# Nanobody substitutions against an Enterococcus italicus helix-turn-helix protein

The target was the helix-turn-helix type 11 domain-containing protein of Enterococcus italicus.

Target sequence: MQELTIIEQSVLELIPRGGAVKRSASEIASLVGLERRDIQAVVNRLVKKGVPIVAKRDGRYIERGYYIATTEEERTKGLISLKRQQKDTEERIKLVEHADLKNWENNLKRAVSE

Starting nanobody, numbered sequentially along the chain: QVQLQESGGGLVQAGGSLRLSCAASGRTSSTLAMGWFRKAPGKEREFVAAISLISGSTYYADSVKGRFAFSRDNAKNTVYLQMNSLKPEDTAVYYCVAAKYALYALTNEDYIDYWGQGTQVTVSS

Here is the predicted structure of the unmutated complex.
Amino acid sequence: MQELTIIEQSVLELIPRGGAVKRSASEIASLVGLERRDIQAVVNRLVKKGVPIVAKRDGRYIERGYYIATTEEERTKGLISLKRQQKDTEERIKLVEHADLKNWENNLKRAVSE
Amino acid sequence: QVQLQESGGGLVQAGGSLRLSCAASGRTSSTLAMGWFRKAPGKEREFVAAISLISGSTYYADSVKGRFAFSRDNAKNTVYLQMNSLKPEDTAVYYCVAAKYALYALTNEDYIDYWGQGTQVTVSS
Repeated sequence: MQELTIIEQSVLELIPRGGAVKRSASEIASLVGLERRDIQAVVNRLVKKGVPIVAKRDGRYIERGYYIATTEEERTKGLISLKRQQKDTEERIKLVEHADLKNWENNLKRAVSE
Repeated sequence: QVQLQESGGGLVQAGGSLRLSCAASGRTSSTLAMGWFRKAPGKEREFVAAISLISGSTYYADSVKGRFAFSRDNAKNTVYLQMNSLKPEDTAVYYCVAAKYALYALTNEDYIDYWGQGTQVTVSS
């Protein structure tokens, strides 16, 4: 059994169950008296404690926010963006690892004038 | 507008107990937490305890932890502070408070939206 701090409990209470309603980091911050970045850190700690928090980070601003997945479909859907970000990060790492440190600048075409 | 009415204060000997009550009325639907602050002579007003109206979770100042127990009834509009093992330093005016903010925010009086009139608790030695 994992124990929650007062901050973690306060944030967890404000995160909607299910994806029909979402609550932004900014709204949660204003309701607990913290900054937006603090909410991101608290959410990360709650996920480490096993709370299945997912985020919708695209679309219209009002549609963005955190929610707790209550079905396998919501969990899978809520992870799509994060999994895409993971793949992009892995590709970026590989590109930098294999870049030609000596000749990268000489291999580039200059922008065409006109 | 939320109105808070405290009751249950009084005079008690050290080691004794009191139970404070606070009834909330008015537009309570947006209130997320309730709590207690106290003001002793010569001291600044200080946080005592808070309860979440969302979950019933409680939080206490270190000076009262283990001695005070905060609860609410099924109606959600009345909360109780059971004060046991009272000490002379618990002597203060106790204020019921409520906020439109979650539990953690009540530890900072700047986030308190509503204050009761206060009830005197006097603990004699």

All structures and binding effects described here were predicted by computation, and none was measured.

1. Arginine in place of Ser52, in the binder's CDR2, lowered predicted binding relative to the starting design. The serine had hydrogen-bonded to the target's Glu13. Arginine can pair with glutamate in principle, but the variant could not be placed reliably on the target, perhaps because the long side chain lacked room. The starting design remained the incumbent, the best so far.

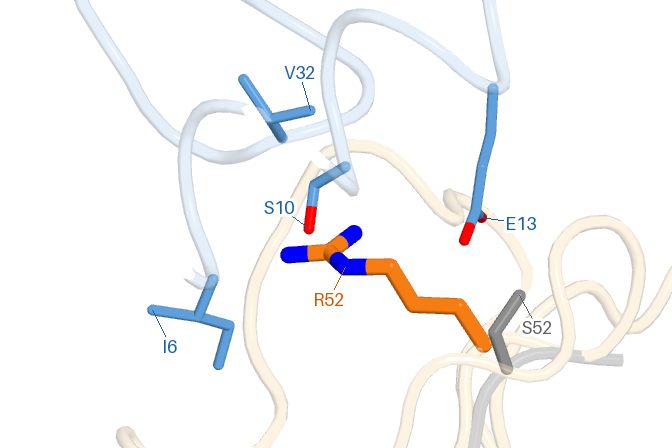
Arginine in place of Ser52, overlaid on the earlier design's pose near target Ile6, Ser10, Glu13 and Val32, with the old side chain gray, the new one orange and the target's residues blue. Dashes in these pictures mark polar contacts in a single prediction; the text counts only contacts that most of the models share.

2. Taken on its own, arginine in place of Tyr101, in CDR3, appeared to favor binding in the prediction. The tyrosine had rested against the target's Ser30 and Leu31. Arginine kept the Leu31 contact and hydrogen-bonded to the Ser30 backbone, suggesting that a long donor suited this helical stretch. Elsewhere, binder Ser57 gained a hydrogen bond to target Gln9, and binder Tyr104 reached target Val32. Arg101 was carried forward.

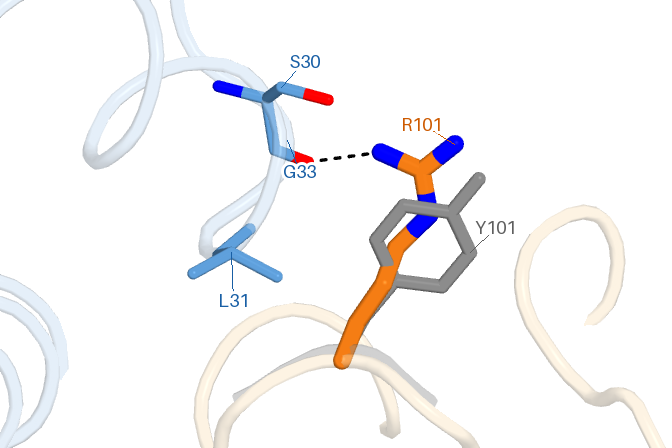
Arginine in place of Tyr101, with target Ser30, Leu31 and Gly33.

3. Carrying valine in place of Tyr59, in CDR2, the binder formed a weaker predicted interaction than the incumbent did. Both side chains lay against the target's Ile6, so the contacts offered no clear explanation, although valine has less surface to bury. Tyr59 stayed.

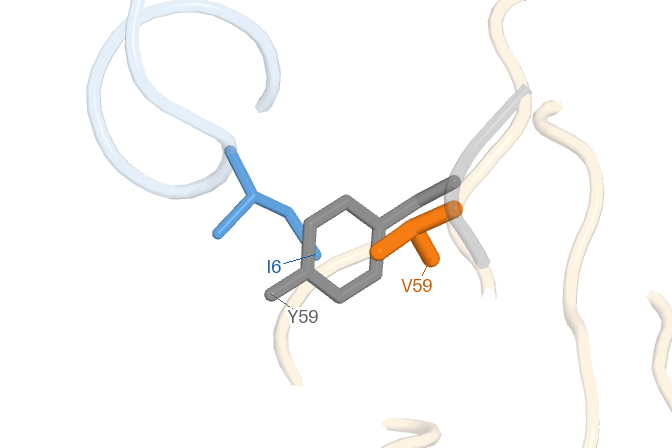
Valine in place of Tyr59, with target Ile6.

4. Leucine in place of Tyr104, together with glycine in place of Tyr111, both in CDR3, rendered the binder less sticky toward the target in the model. Tyr104 had covered the target's hydrophobic Ile6, Ile7, Val32 and Leu34, while its backbone hydrogen-bonded to target Ser10. Leucine kept all of this except Val32. Glycine, lacking a side chain, gave up the contact Tyr111 had made with target Gly33. Either loss could have mattered, and neither substitution was kept.

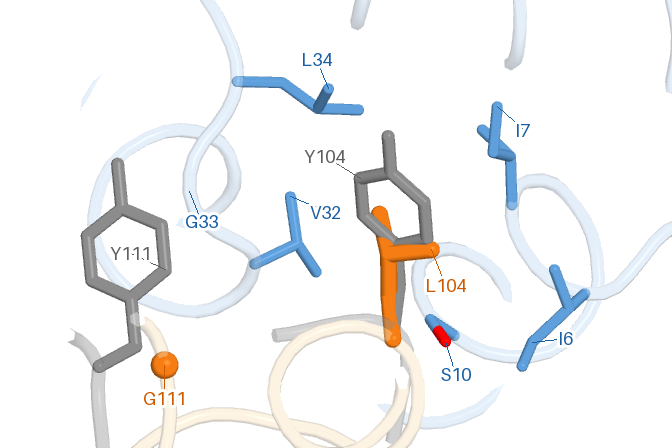
Leucine in place of Tyr104 and glycine in place of Tyr111, with target Ile6, Ile7, Ser10, Val32, Gly33 and Leu34.

5. Valine in place of Tyr59, paired with tyrosine in place of Ala102 in CDR3, gave a better predicted binder. Val59 still touched the target's Ile6. Ala102 had contacted target Leu14 and formed a backbone-to-backbone hydrogen bond with target Leu31. Tyrosine preserved both, spread across target Ser10, Glu13 and Leu31, and hydrogen-bonded to Glu13.

The surroundings shifted too. Binder Ser52 and Ile54 let go of target Glu13, and binder Ser57 moved its hydrogen bond from target Gln9 to Glu13. The backbone of binder Thr58 took up Gln9, and binder Leu103 met target Ser10. Since Val59 alone had been unfavorable, the gain probably came from Tyr102 filling space that alanine had left empty. Both substitutions entered the incumbent.

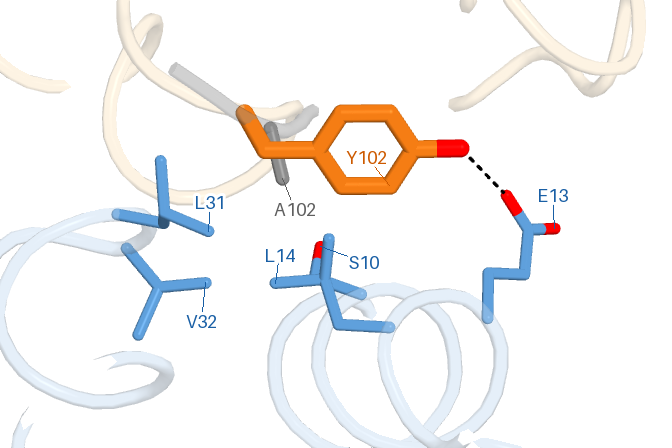
Tyrosine in place of Ala102, with target Ser10, Glu13, Leu14, Leu31 and Val32.

6. With leucine in place of Tyr104 as the only substitution, the binder was expected to hold the target far less tightly. No dependable binding arrangement emerged, although leucine had been accommodated on the earlier background of step 4. Hydrophobicity alone seemed insufficient to replace the ring that spanned the target's Ile6, Ile7, Val32 and Leu34. Tyr104 stayed.

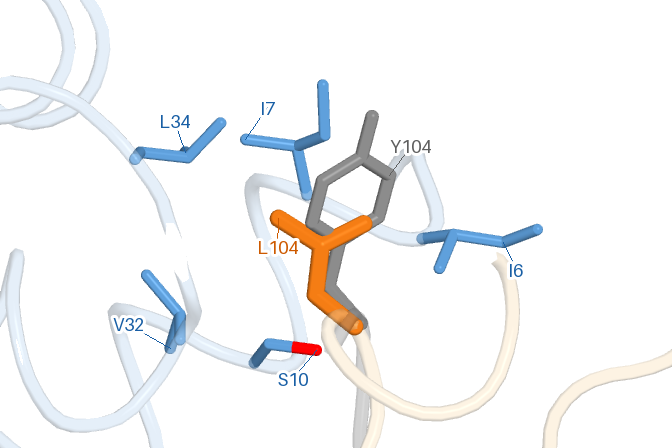
Leucine in place of Tyr104, with target Ile6, Ile7, Ser10, Val32 and Leu34.

7. Proline in place of Tyr102 sent predicted binding sharply down from the incumbent's level, and the binder's position became uncertain. Proline has no backbone NH and restricts the shape of a loop, so it may have disrupted the backbone pairing with the target's Leu31. It also removed the ring that had covered target Ser10, Glu13 and Leu14. It was not kept.

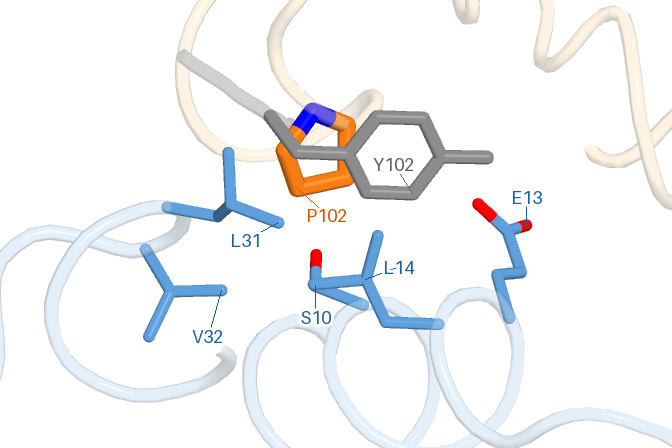
Proline in place of Tyr102, with target Ser10, Glu13, Leu14, Leu31 and Val32.

8. By itself, phenylalanine in place of Tyr102 appeared roughly neutral for predicted binding. It covered the same target residues and kept the backbone bond to target Leu31. Without a hydroxyl it lost the hydrogen bond to target Glu13, while binder Ser52 regained one. The ring therefore seemed to matter more than the hydroxyl, though the serine may have compensated. The incumbent kept Tyr102.

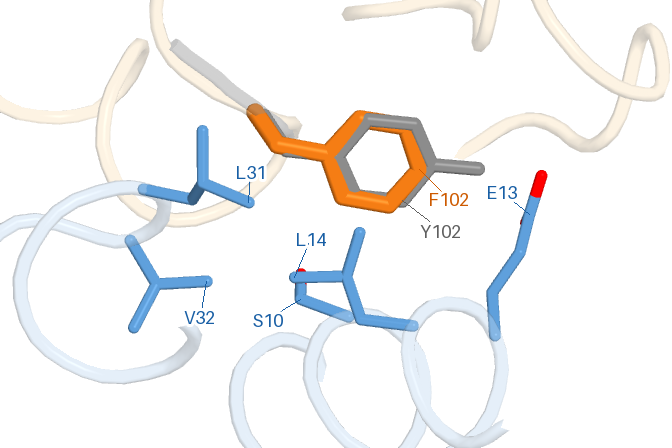
Phenylalanine in place of Tyr102, with target Ser10, Glu13, Leu14, Leu31 and Val32.

9. Carrying glycine in place of Tyr104 and phenylalanine in place of Tyr111, the binder formed a much weaker predicted interaction than the incumbent, with no trustworthy model of the complex. Phenylalanine retained a ring that might have met the target's Gly33, whereas glycine left nothing to cover the hydrophobic patch around target Ile6 and Ile7. Glycine was the likelier cause, but it was not isolated. Both were discarded.

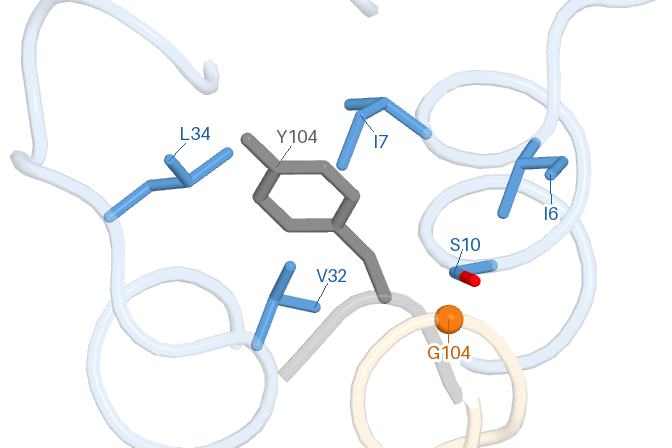
Glycine in place of Tyr104, with target Ile6, Ile7, Ser10, Val32 and Leu34.

10. Tyrosine in place of Leu103, in CDR3, with glutamate in place of Tyr104, made the binder far less sticky in the prediction. The complex could not be modelled with confidence. Glutamate would have brought a charge to the target's hydrophobic patch, and tyrosine might have crowded target Ser10, where leucine had rested. Their effects could not be separated, and the incumbent stood.

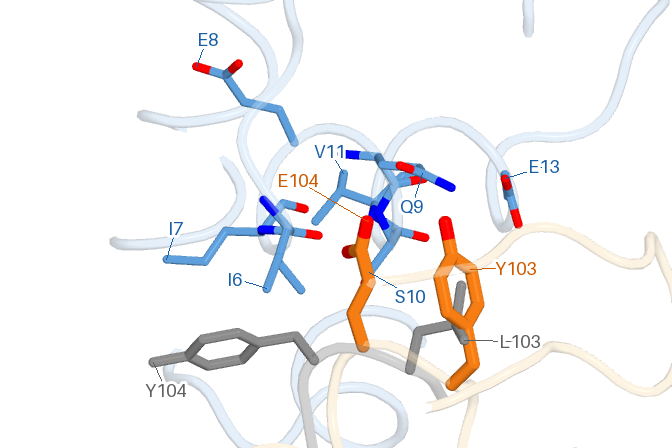
Tyrosine in place of Leu103 and glutamate in place of Tyr104, overlaid on the earlier design's pose near target Ile6, Ile7, Gln9, Ser10 and Glu13.

11. Methionine in place of Tyr104 gave a much worse predicted binder, with no settled placement on the target. Methionine is hydrophobic and long, but flexible. As with leucine, the result suggested that the target's Ile6, Ile7, Val32 and Leu34 were better served by a broad, rigid ring. Tyr104 was retained.

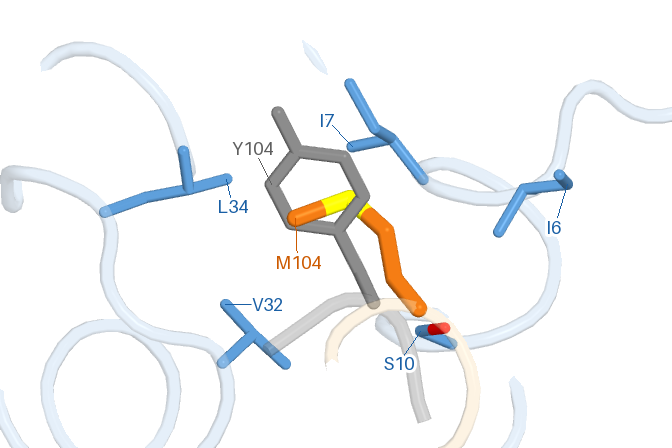
Methionine in place of Tyr104, with target Ile6, Ile7, Ser10, Val32 and Leu34.

12. With phenylalanine in place of Val59 and lysine in place of Ala105, in CDR3, the binder was expected to bind much less tightly. Valine had touched the target's Ile6 and alanine its Val32, but the variant's contacts could not be established. Earlier designs had tolerated a ring at binder position 59, so suspicion fell on the long, charged lysine beside target Val32, although it was not tested alone. Neither was adopted.

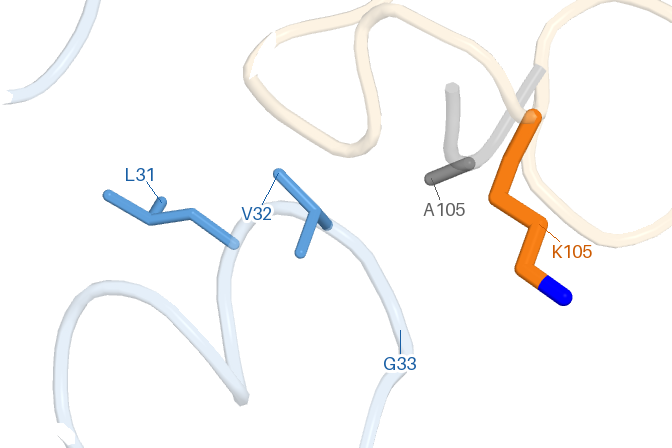
Lysine in place of Ala105, with target Leu31, Val32 and Gly33.

13. Arginine in place of Thr58, in CDR2, and asparagine in place of Leu103 drove predicted binding well below the incumbent's. No credible docked arrangement was found. Thr58 had bonded to the target's Gln9 through its backbone, which arginine could in principle also do. The smaller, polar asparagine may have fitted target Ser10 less well than leucine, but the cause remained unresolved. Both were dropped.

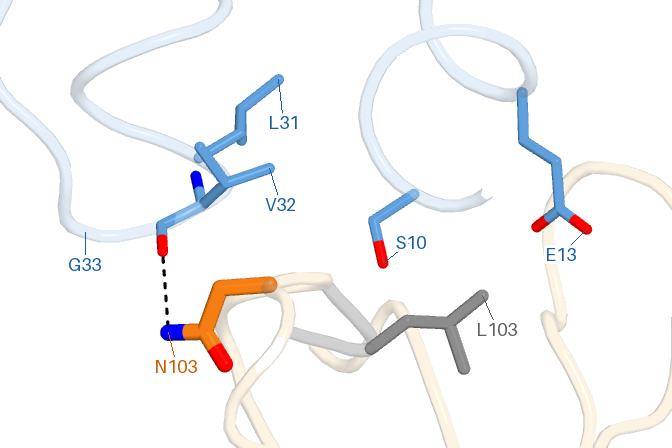
Asparagine in place of Leu103, with target Ser10, Glu13, Leu31, Val32 and Gly33.

14. Taken alone, glycine in place of Leu32, in the binder's CDR1, appeared to disfavor binding strongly in the prediction, leaving the binder's placement in doubt. The leucine had only grazed the target's Leu31, too little to explain so large an effect. It may instead have supported the binder's own loops, which glycine would loosen. Leu32 stayed.

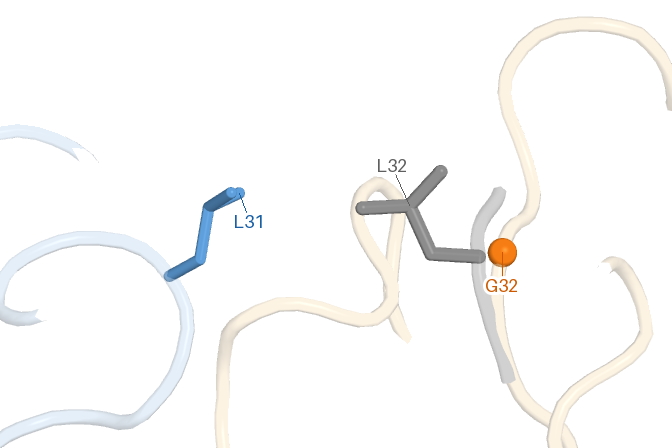
Glycine in place of binder Leu32, overlaid on the earlier design's pose near target Leu31.

15. Carrying arginine in place of Tyr111, the binder formed a predicted interaction that about matched the incumbent's. Arginine lay against the target's Gly33, as tyrosine had, and added a hydrogen bond to its backbone. Meanwhile binder Leu103 lost touch with target Ser10, possibly offsetting the new bond. Tyr111 remained.

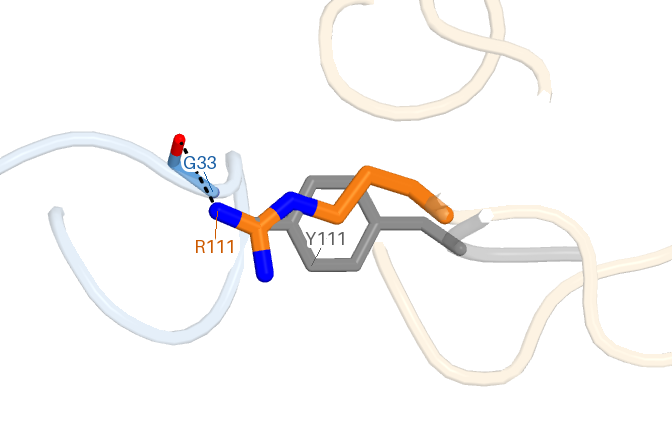
Arginine in place of Tyr111, with target Gly33.

16. Tyrosine in place of Ser55, in CDR2, rendered the binder stickier toward the target in the model. The serine had hydrogen-bonded to the target's Glu13, and the tyrosine packed against that residue instead. Since binder Ser57 and Tyr102 still supplied hydrogen bonds to Glu13, added surface was plausibly worth more than another polar partner. This variant became the incumbent.

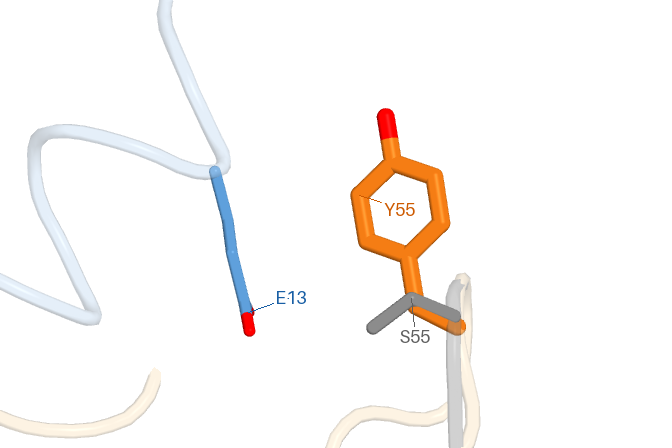
Tyrosine in place of Ser55, with target Glu13.

The design from step 16 was the best overall, differing from the start by Tyr55, Val59, Arg101 and Tyr102. Its predicted binding was far better than the starting design's, although its modelled interface was only moderately confident.

Final nanobody: QVQLQESGGGLVQAGGSLRLSCAASGRTSSTLAMGWFRKAPGKEREFVAAISLIYGSTVYADSVKGRFAFSRDNAKNTVYLQMNSLKPEDTAVYYCVAAKRYLYALTNEDYIDYWGQGTQVTVSS

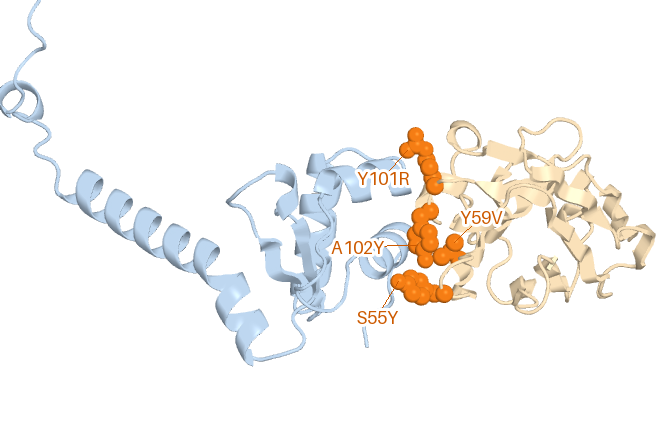
The whole final complex, with the target pale blue, the binder pale orange and the side chains that differ from the start as orange spheres.

Against this target, the predictions favored aromatic rings at two CDR3 positions. Binder Tyr104 covered the target's Ile6, Ile7, Val32 and Leu34, and no variant that replaced it kept pace. At binder position 102, either tyrosine or phenylalanine covered target Ser10, Glu13, Leu14 and Leu31. Backbone hydrogen bonds accompanied this packing, joining binder positions 102, 104 and 105 to target Leu31, Ser10 and Val32, respectively.

Around that core, the predictions favored arginine at binder position 101, reaching the backbone of target Ser30, and tyrosine at 55, lying against target Glu13. Binder Ser57 and Thr58 provided hydrogen bonds to target Glu13 and Gln9, and the unchanged framework residue Lys65 formed a salt bridge with target Glu3. Binder position 111 accepted tyrosine or arginine, while valine at 59 had no demonstrated benefit of its own.

The predictions disfavored leucine or methionine at binder position 104, proline at 102, arginine at 52 and glycine at 32. Replacing binder Thr58, Leu103 or Ala105 fared poorly only in paired substitutions, so the case for keeping each was more tentative.